# A minibinder for a Helicobacter DUF177 protein

Our target is a DUF177 domain-containing protein from Helicobacter.

Target sequence: MRIAFRKVYSGPKEIHCELDVDSSYIDEHEKAFLSGNIERVSPKLVKFQGKLYAKLELICVKSGEPFYKVIEQDLTLYFSDGIWNIQSQTLAIESLDVIEFFDGFIDFDFVLKSEIESIRLDYNVKE

Starting minibinder: NLLSPSERLRLIILKRRMKKNPKRYMEHPYKYFEKLFGPDEEDEEVKEEFLKEFIKIMKEVMKEL

Here is the predicted structure of the unmutated complex.
Amino acid sequence: MRIAFRKVYSGPKEIHCELDVDSSYIDEHEKAFLSGNIERVSPKLVKFQGKLYAKLELICVKSGEPFYKVIEQDLTLYFSDGIWNIQSQTLAIESLDVIEFFDGFIDFDFVLKSEIESIRLDYNVKE
Amino acid sequence: NLLSPSERLRLIILKRRMKKNPKRYMEHPYKYFEKLFGPDEEDEEVKEEFLKEFIKIMKEVMKEL
């Protein structure tokens, strides 16, 4: 799912991005989605507020055994249309607090895939 | 500049997670640095740039403790 920066306005707009099983990032017994709202907060900056849901098969770092886990996180993200400099004087947002896109679109599949990859690479322990 | 969009997003995600649970990430920082690259990365300039950004994140998180 991709949304053009020019079509994001100051009022909230609902979005839902779910990974397909054919994406090679999840299998048929897993699930992952982003769900929430986007809105423009400055000429180049869009804010997402919502949640990340993931049901994933992870590997326990202590035992090496696979296990399923459900991850639910409230999530706030910022997206920039192009390079984010500290030229926005009204927002004290660091460059590593903003996800930059360079083709005029917010690529939610890219974001969601990166979030899932980060979870898989984390220090997962079966409880 | 040296980091790809994917590498930058990994740092953004890591920064967010470290701010939410600093104790988890501060006890073993080297483990998380090695995981940020994935498969063997031979470009030493990319590794050095990644390390610089990782250290900046660690310093920022420590100031908020």

Every structure and binding effect here was computed, and none was measured.

## The first helix and its neighbours

We begin with trial 1, which changed the binder by Ile13Phe/Arg17His/Lys35Arg. Predicted binding was greatly reduced, and the model could not place the binder reliably. Ile13 had rested against the target's Ser114 and Glu115, Arg17 had formed a salt bridge to that glutamate, and Lys35 had hydrogen-bonded to the backbone of target Asp122. A bulky ring or a mostly neutral histidine may have suited this surface poorly, but the three effects could not be separated.

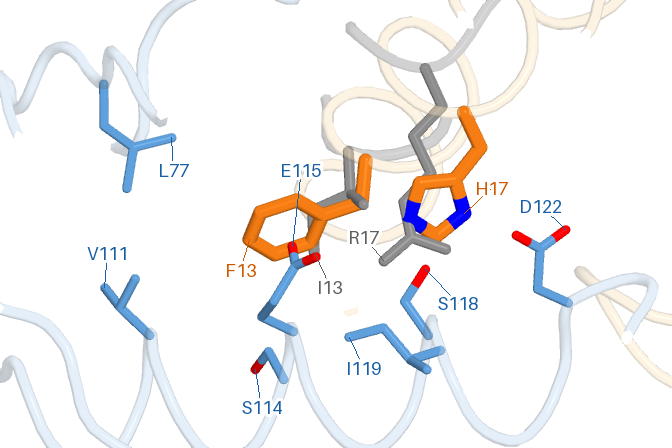
Arg17His and Ile13Phe near target Ser114, Glu115 and Ser118, with old side chains gray, new ones orange and target residues blue. These views use one predicted model apiece and draw its polar contacts as dashes; the text counts only contacts that most of the models share.

Trial 2, Ile12Leu/Lys15Gly/Lys35His, was also far less likely to bind, by the model, and left no dependable pose. Ile12 had nestled against the target's Leu96 and Ile99, while Lys15 had paired with target Asp97. Glycine cannot supply that charge and tends to destabilize helices, so it was one plausible suspect.

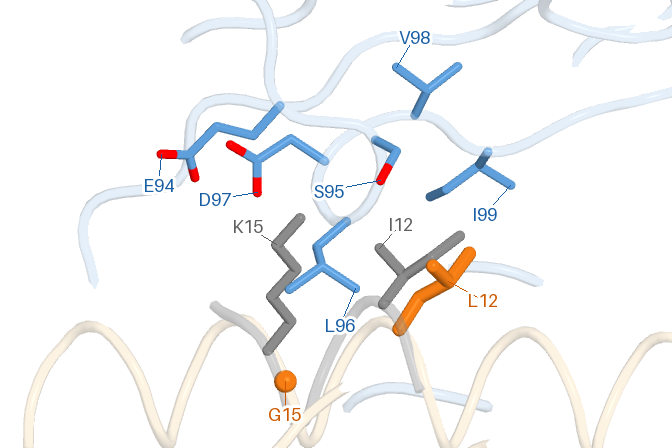
Ile12Leu and Lys15Gly beside target Leu96, Asp97 and Ile99.

In trial 3, Ser6Arg/Glu7Gln/Leu36Phe improved predicted binding. Ser6 had only grazed the target's Phe110, whereas arginine reached target Glu117 and formed a salt bridge. On the third helix, Leu36 had made no lasting contact, but the larger phenylalanine met target Ser118. Position 7 stayed off the interface. Binder Lys35 also traded its backbone hydrogen bond for contact with target Leu121. Added reach may have helped at either 6 or 36, and all three changes entered the running best.

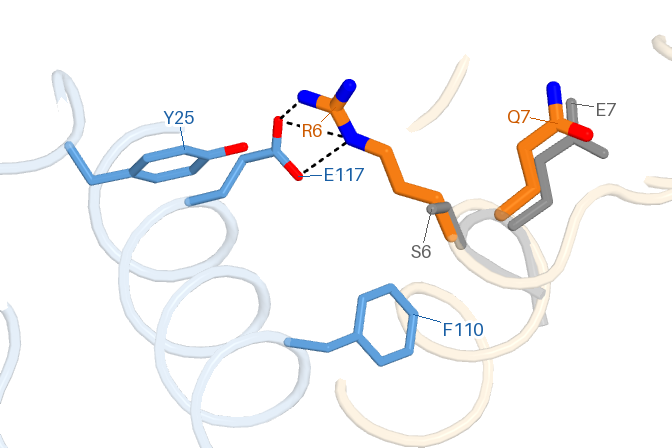
Ser6Arg and Glu7Gln, with target Tyr25, Phe110 and Glu117.

Trial 4 made a single change, Arg16Tyr. Predicted binding fell sharply, with no trustworthy pose. This first-helix arginine had done two jobs, lying against the target's Leu75 and pairing with its Glu115. Tyrosine offers a packing surface but no positive charge.

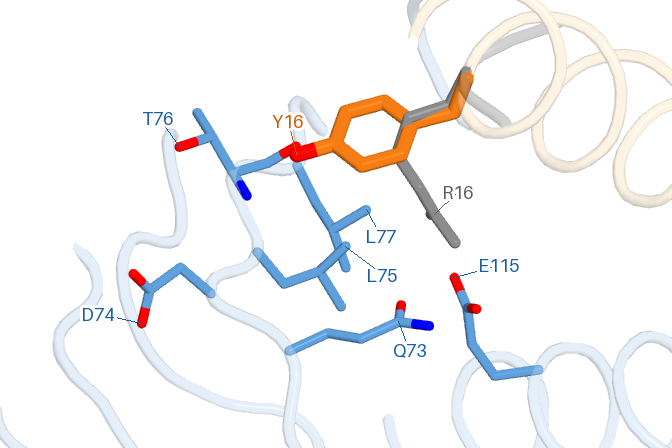
Arg16Tyr, superimposed near target Leu75 and Glu115.

With Pro5Ser in trial 5, predicted binding was essentially unchanged. Both residues merely brushed the target's Phe110 from the start of the helix. A contact between binder Lys31 and target Tyr123 disappeared at no evident cost. The running best kept its proline.

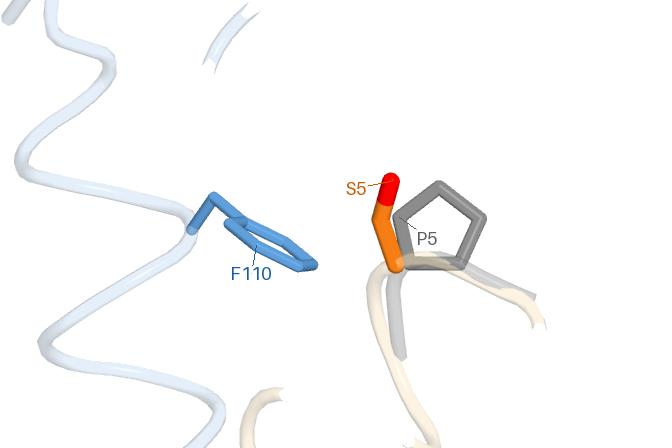
Pro5Ser beside target Phe110.

Trial 6 brought Arg16Met, and the design was much less likely to bind, by the model. No convincing complex emerged. Methionine is long, flexible and in principle a good partner for the target's Leu75, but it cannot pair with target Glu115. Taken with tyrosine, this suggested that packing alone was insufficient and the charge mattered.

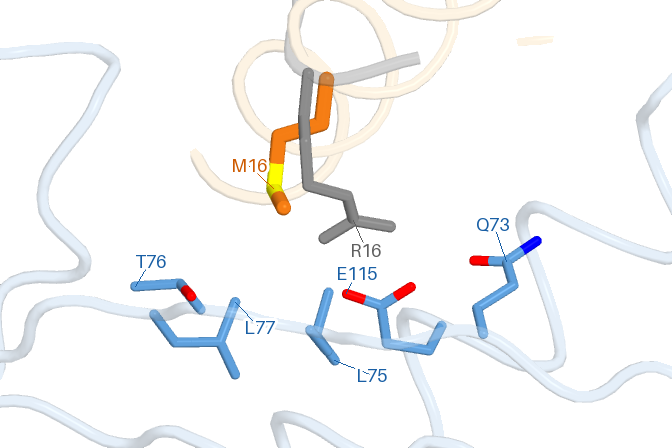
Arg16Met, superimposed near target Leu75, Leu77 and Glu115.

What about Ile13Arg, in trial 7? Predicted binding was greatly reduced, and the binder's placement became uncertain. Isoleucine had sat against Ser114, Glu115 and Ser118 on the target's helix. You might expect arginine to welcome a nearby glutamate, but this spot seemed to need a compact nonpolar shape.

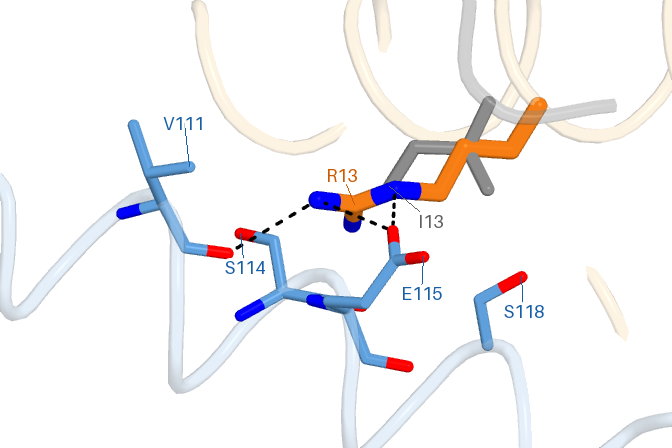
Ile13Arg facing target Val111, Ser114, Glu115 and Ser118.

## Around the target's Leu96 and Asp97

Trial 8 combined Ile12Tyr/Lys15His/Lys31Phe. Predicted binding was reduced, and the binder adopted a different pose. Tyr12 met the target's Phe110 instead of its Leu96 and Ile99. His15 lost the salt bridge to target Asp97, and Phe31 lost the contact with target Tyr123. The large ring at 12 may have encouraged the move, though it was never tested alone.

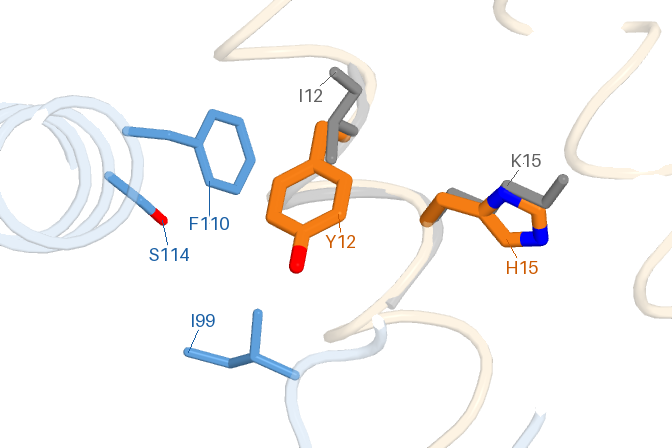
Ile12Tyr and Lys15His in superimposed designs, with target Ile99, Phe110 and Ser114.

Trial 9 was Lys15Met by itself. Predicted binding dropped steeply, and the model found no pose it could trust. Methionine keeps much of lysine's length while removing its charge, so the likely loss was the salt bridge to Asp97 in the target's loop. Glycine and histidine had also lacked that dependable positive charge.

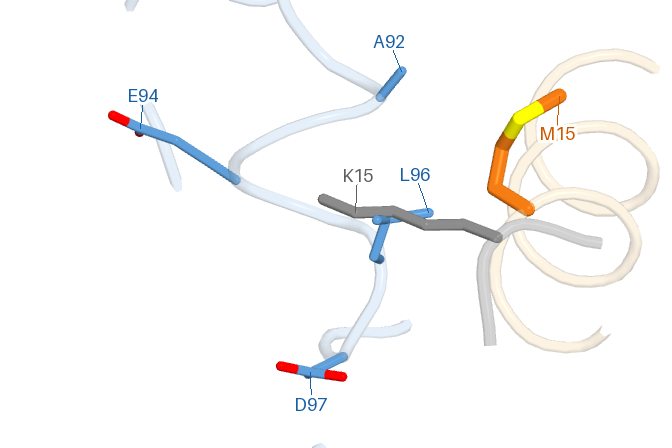
Lys15Met near target Glu94, Leu96 and Asp97.

## Toward the target's Ser118 and Asp122

Pro5Ser/Arg17Gln/Tyr30Glu, in trial 10, was more likely to bind, by the model. Arg17 had formed salt bridges with the target's Glu115 and Asp122. Glutamine gave up both, yet kept a hydrogen bond to the backbone of target Ser118 and fitted against that serine and Asp122. Binder Lys35 gained a hydrogen bond to the backbone of target Leu121, while binder Arg24 lost its salt bridge to target Asp122.

Ser5 remained peripheral, and position 30 had no stable contact before or after. Since Pro5Ser alone had been neutral, the gain probably involved 17 or 30, although the contacts did not clearly explain it. All three changes were carried forward.

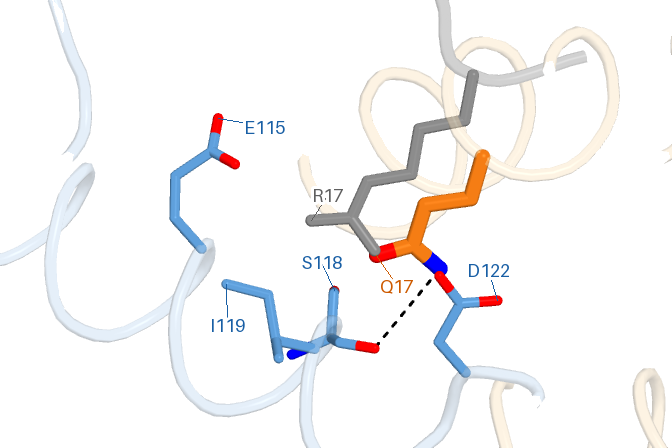
Arg17Gln among target Glu115, Ser118, Ile119 and Asp122.

In trial 11, Ser5Tyr/Gln17Arg/Phe36Ala greatly reduced predicted binding. Tyr5 gained contacts with the target's Glu100, Phe102 and Phe110, and Arg17 paired with target Asp122 but lost the backbone bond to target Ser118. Ala36 no longer reached the target's Ser118 and Leu121. Removing that ring was a plausible cause, though not an isolated one. Notice that new contacts did not guarantee a better prediction.

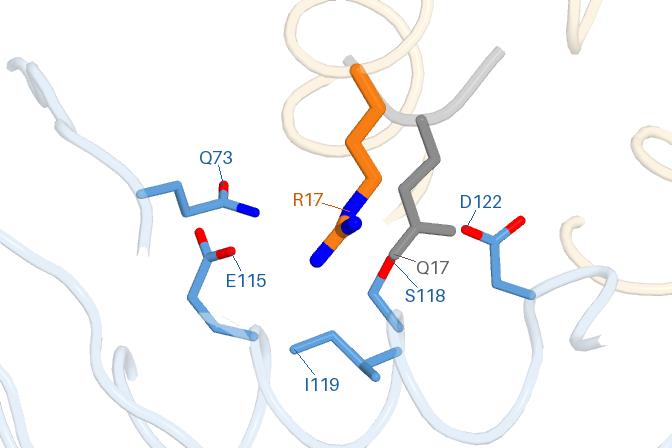
Gln17Arg near target Ser118, Ile119 and Asp122.

## Along the length of the first helix

Trial 12 introduced Arg8Lys/Ile13Leu/Arg16Asn. The design was far less likely to bind, by the model, and its pose was unresolved. Lysine kept the charge with which Arg8 had engaged target Glu100, and leucine kept the size of Ile13 with different branching. Asparagine, however, could not replace the salt bridge from 16 to target Glu115. Given the earlier trials there, that alone might have sufficed.

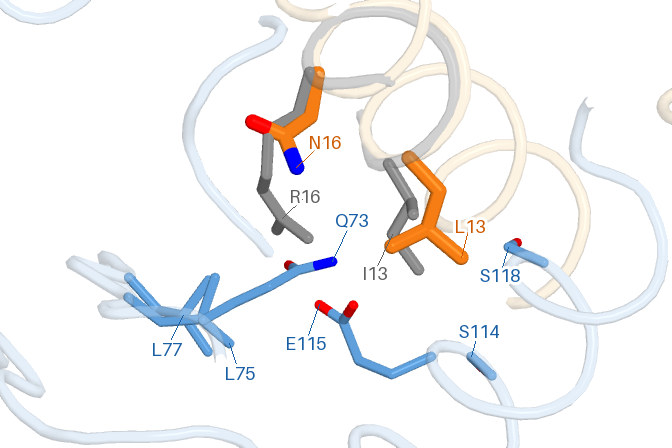
Ile13Leu and Arg16Asn, superimposed near target Leu75, Ser114 and Glu115.

Next came trial 13, Ile12Val/Lys20Tyr/Tyr32Leu, where predicted binding was heavily reduced and no reliable arrangement appeared. Lys20 had only skimmed the target's Gln73, and Tyr32 its residues 121 to 123. Ile12 had firmer contacts, with target Leu96 and Ile99, so trimming it by a carbon may have mattered, but the blame remained uncertain.

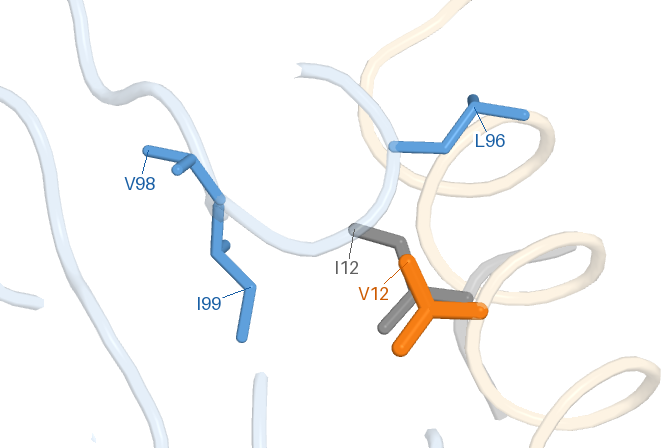
Ile12Val, superimposed beside target Leu96, Val98 and Ile99.

Ile12Met/Gln17Phe/Tyr25Lys left predicted binding about the same in trial 14. The pose shifted, and Met12 now lay against the target's Ile99, Phe110 and Ser114. Phe17 covered target Leu121 and Asp122, and Lys25 turned a hydrogen bond with that aspartate into a salt bridge. Meanwhile, the binder's Arg6 and Arg8 lost their salt bridges. Gains and losses apparently balanced, and the running best stood.

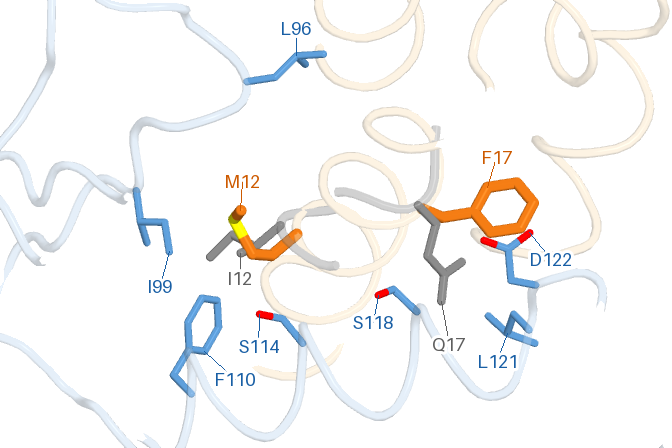
Ile12Met and Gln17Phe in superimposed designs, with target Ile99, Phe110, Leu121 and Asp122.

## Where the first and third helices meet the target

For trial 15, the changes were Arg8Lys/Gln17Asp/Lys35Glu. Predicted binding was much reduced, with no credible pose. Gln17 and Lys35 had hydrogen-bonded to the target's backbone at Ser118 and Leu121, respectively. Their acidic replacements could not donate such bonds through their side chains, and may have been repelled by target Asp122.

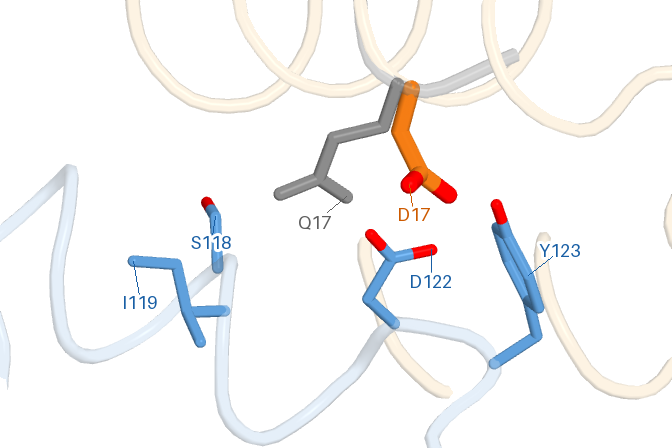
Gln17Asp, superimposed near target Ser118 and Asp122.

Trial 16, Ile13Met/Gln17Tyr/Lys35Glu, was likewise far less likely to bind, by the model, and could not be positioned with confidence. A design with a ring at 17 had already been tolerated. That pointed tentatively to the altered shape at 13, against the target's helix, or the reversed charge at 35, beside target Leu121.

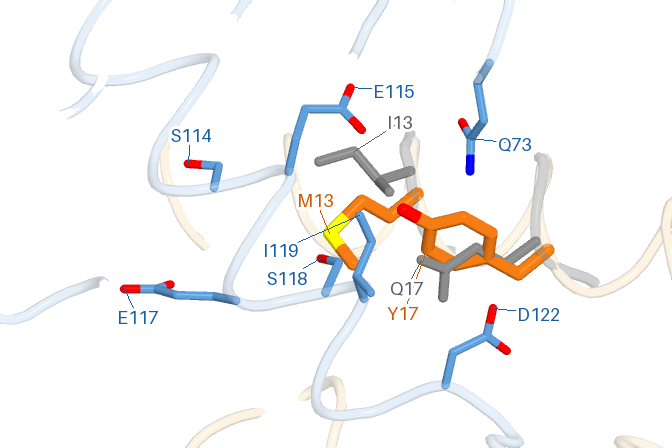
Gln17Tyr and Ile13Met, superimposed near target Ser114, Glu115, Ser118 and Asp122.

## A binder loop and the target's Leu96

In trial 17, Asp43Asn improved predicted binding and joined the running best. Neither version of this loop residue made lasting contact with the target, so contacts offered no explanation. Removing a negative charge may have eased the approach to an acidic surface, but that was only a guess.

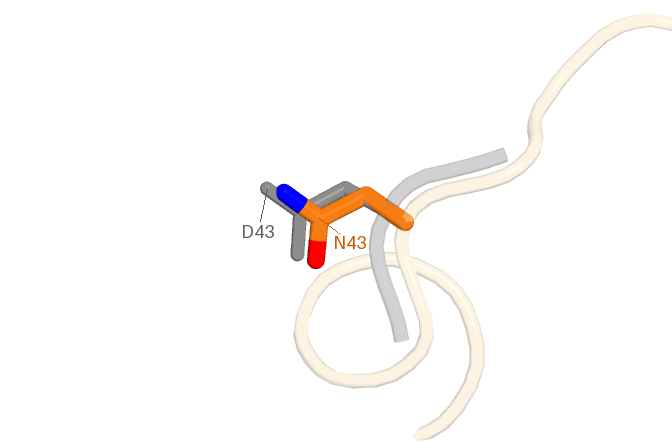
Asp43Asn, with no target residue close enough to draw.

With Ile12Thr in trial 18, predicted binding was greatly reduced. Threonine still touched the target's Leu96 but lost its Ile99. It is branched like isoleucine, yet shorter and polar, which suggested that this patch needed enough nonpolar bulk.

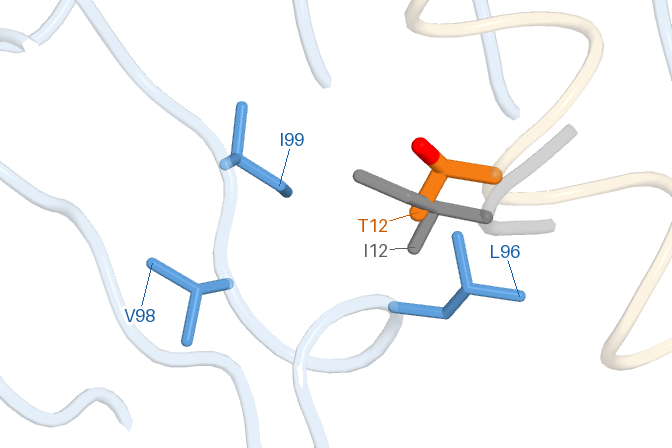
Ile12Thr beside target Leu96, Val98 and Ile99.

## What this target wants

The overall best came from trial 17 and carried Pro5Ser/Ser6Arg/Glu7Gln/Arg17Gln/Tyr30Glu/Leu36Phe/Asp43Asn. It was far more likely to bind than the starting design, by the model, and its interface was predicted with confidence.

Final minibinder: NLLSSRQRLRLIILKRQMKKNPKRYMEHPEKYFEKFFGPDEENEEVKEEFLKEFIKIMKEVMKEL

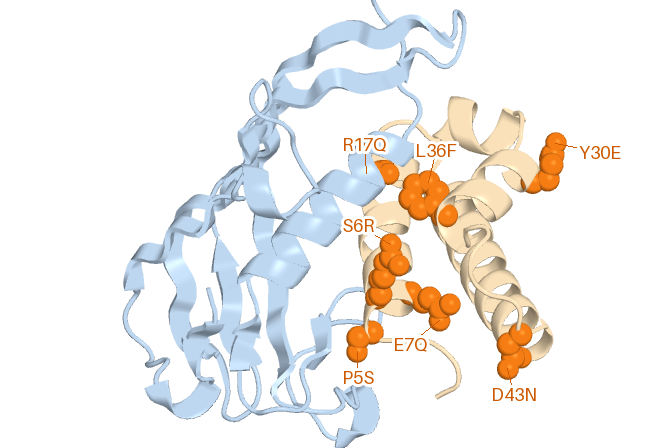
The final complex, with the target pale blue, the binder pale orange and side chains that differ from the start as orange spheres.

So what did the predictions favor? Chiefly, a first helix with a nonpolar centre flanked by positive charges. Binder Leu9 and Ile12 covered the target's hydrophobic patch around Ile99, and Ile13 fitted against the target's helix. Binder Lys15 and Arg16 paired with target Asp97 and Glu115. Single changes supported keeping 12, 13, 15 and 16 as they were. The binder's Arg8 also paired with target Glu100, and its Arg6 and Arg10 with target Glu117, though their individual worth was untested.

At the other end, the favored design had a neutral hydrogen-bond donor at 17, lysine at 35 and an aromatic ring at 36, gathered around the target's Ser118 and Leu121. That evidence came only from combined changes.

The predictions argued most clearly against removing the charge at 15 or 16, a long charged residue at 13, and a small polar one at 12. More tentatively, they disfavored acids at 17 or 35 and trimming away the ring at 36.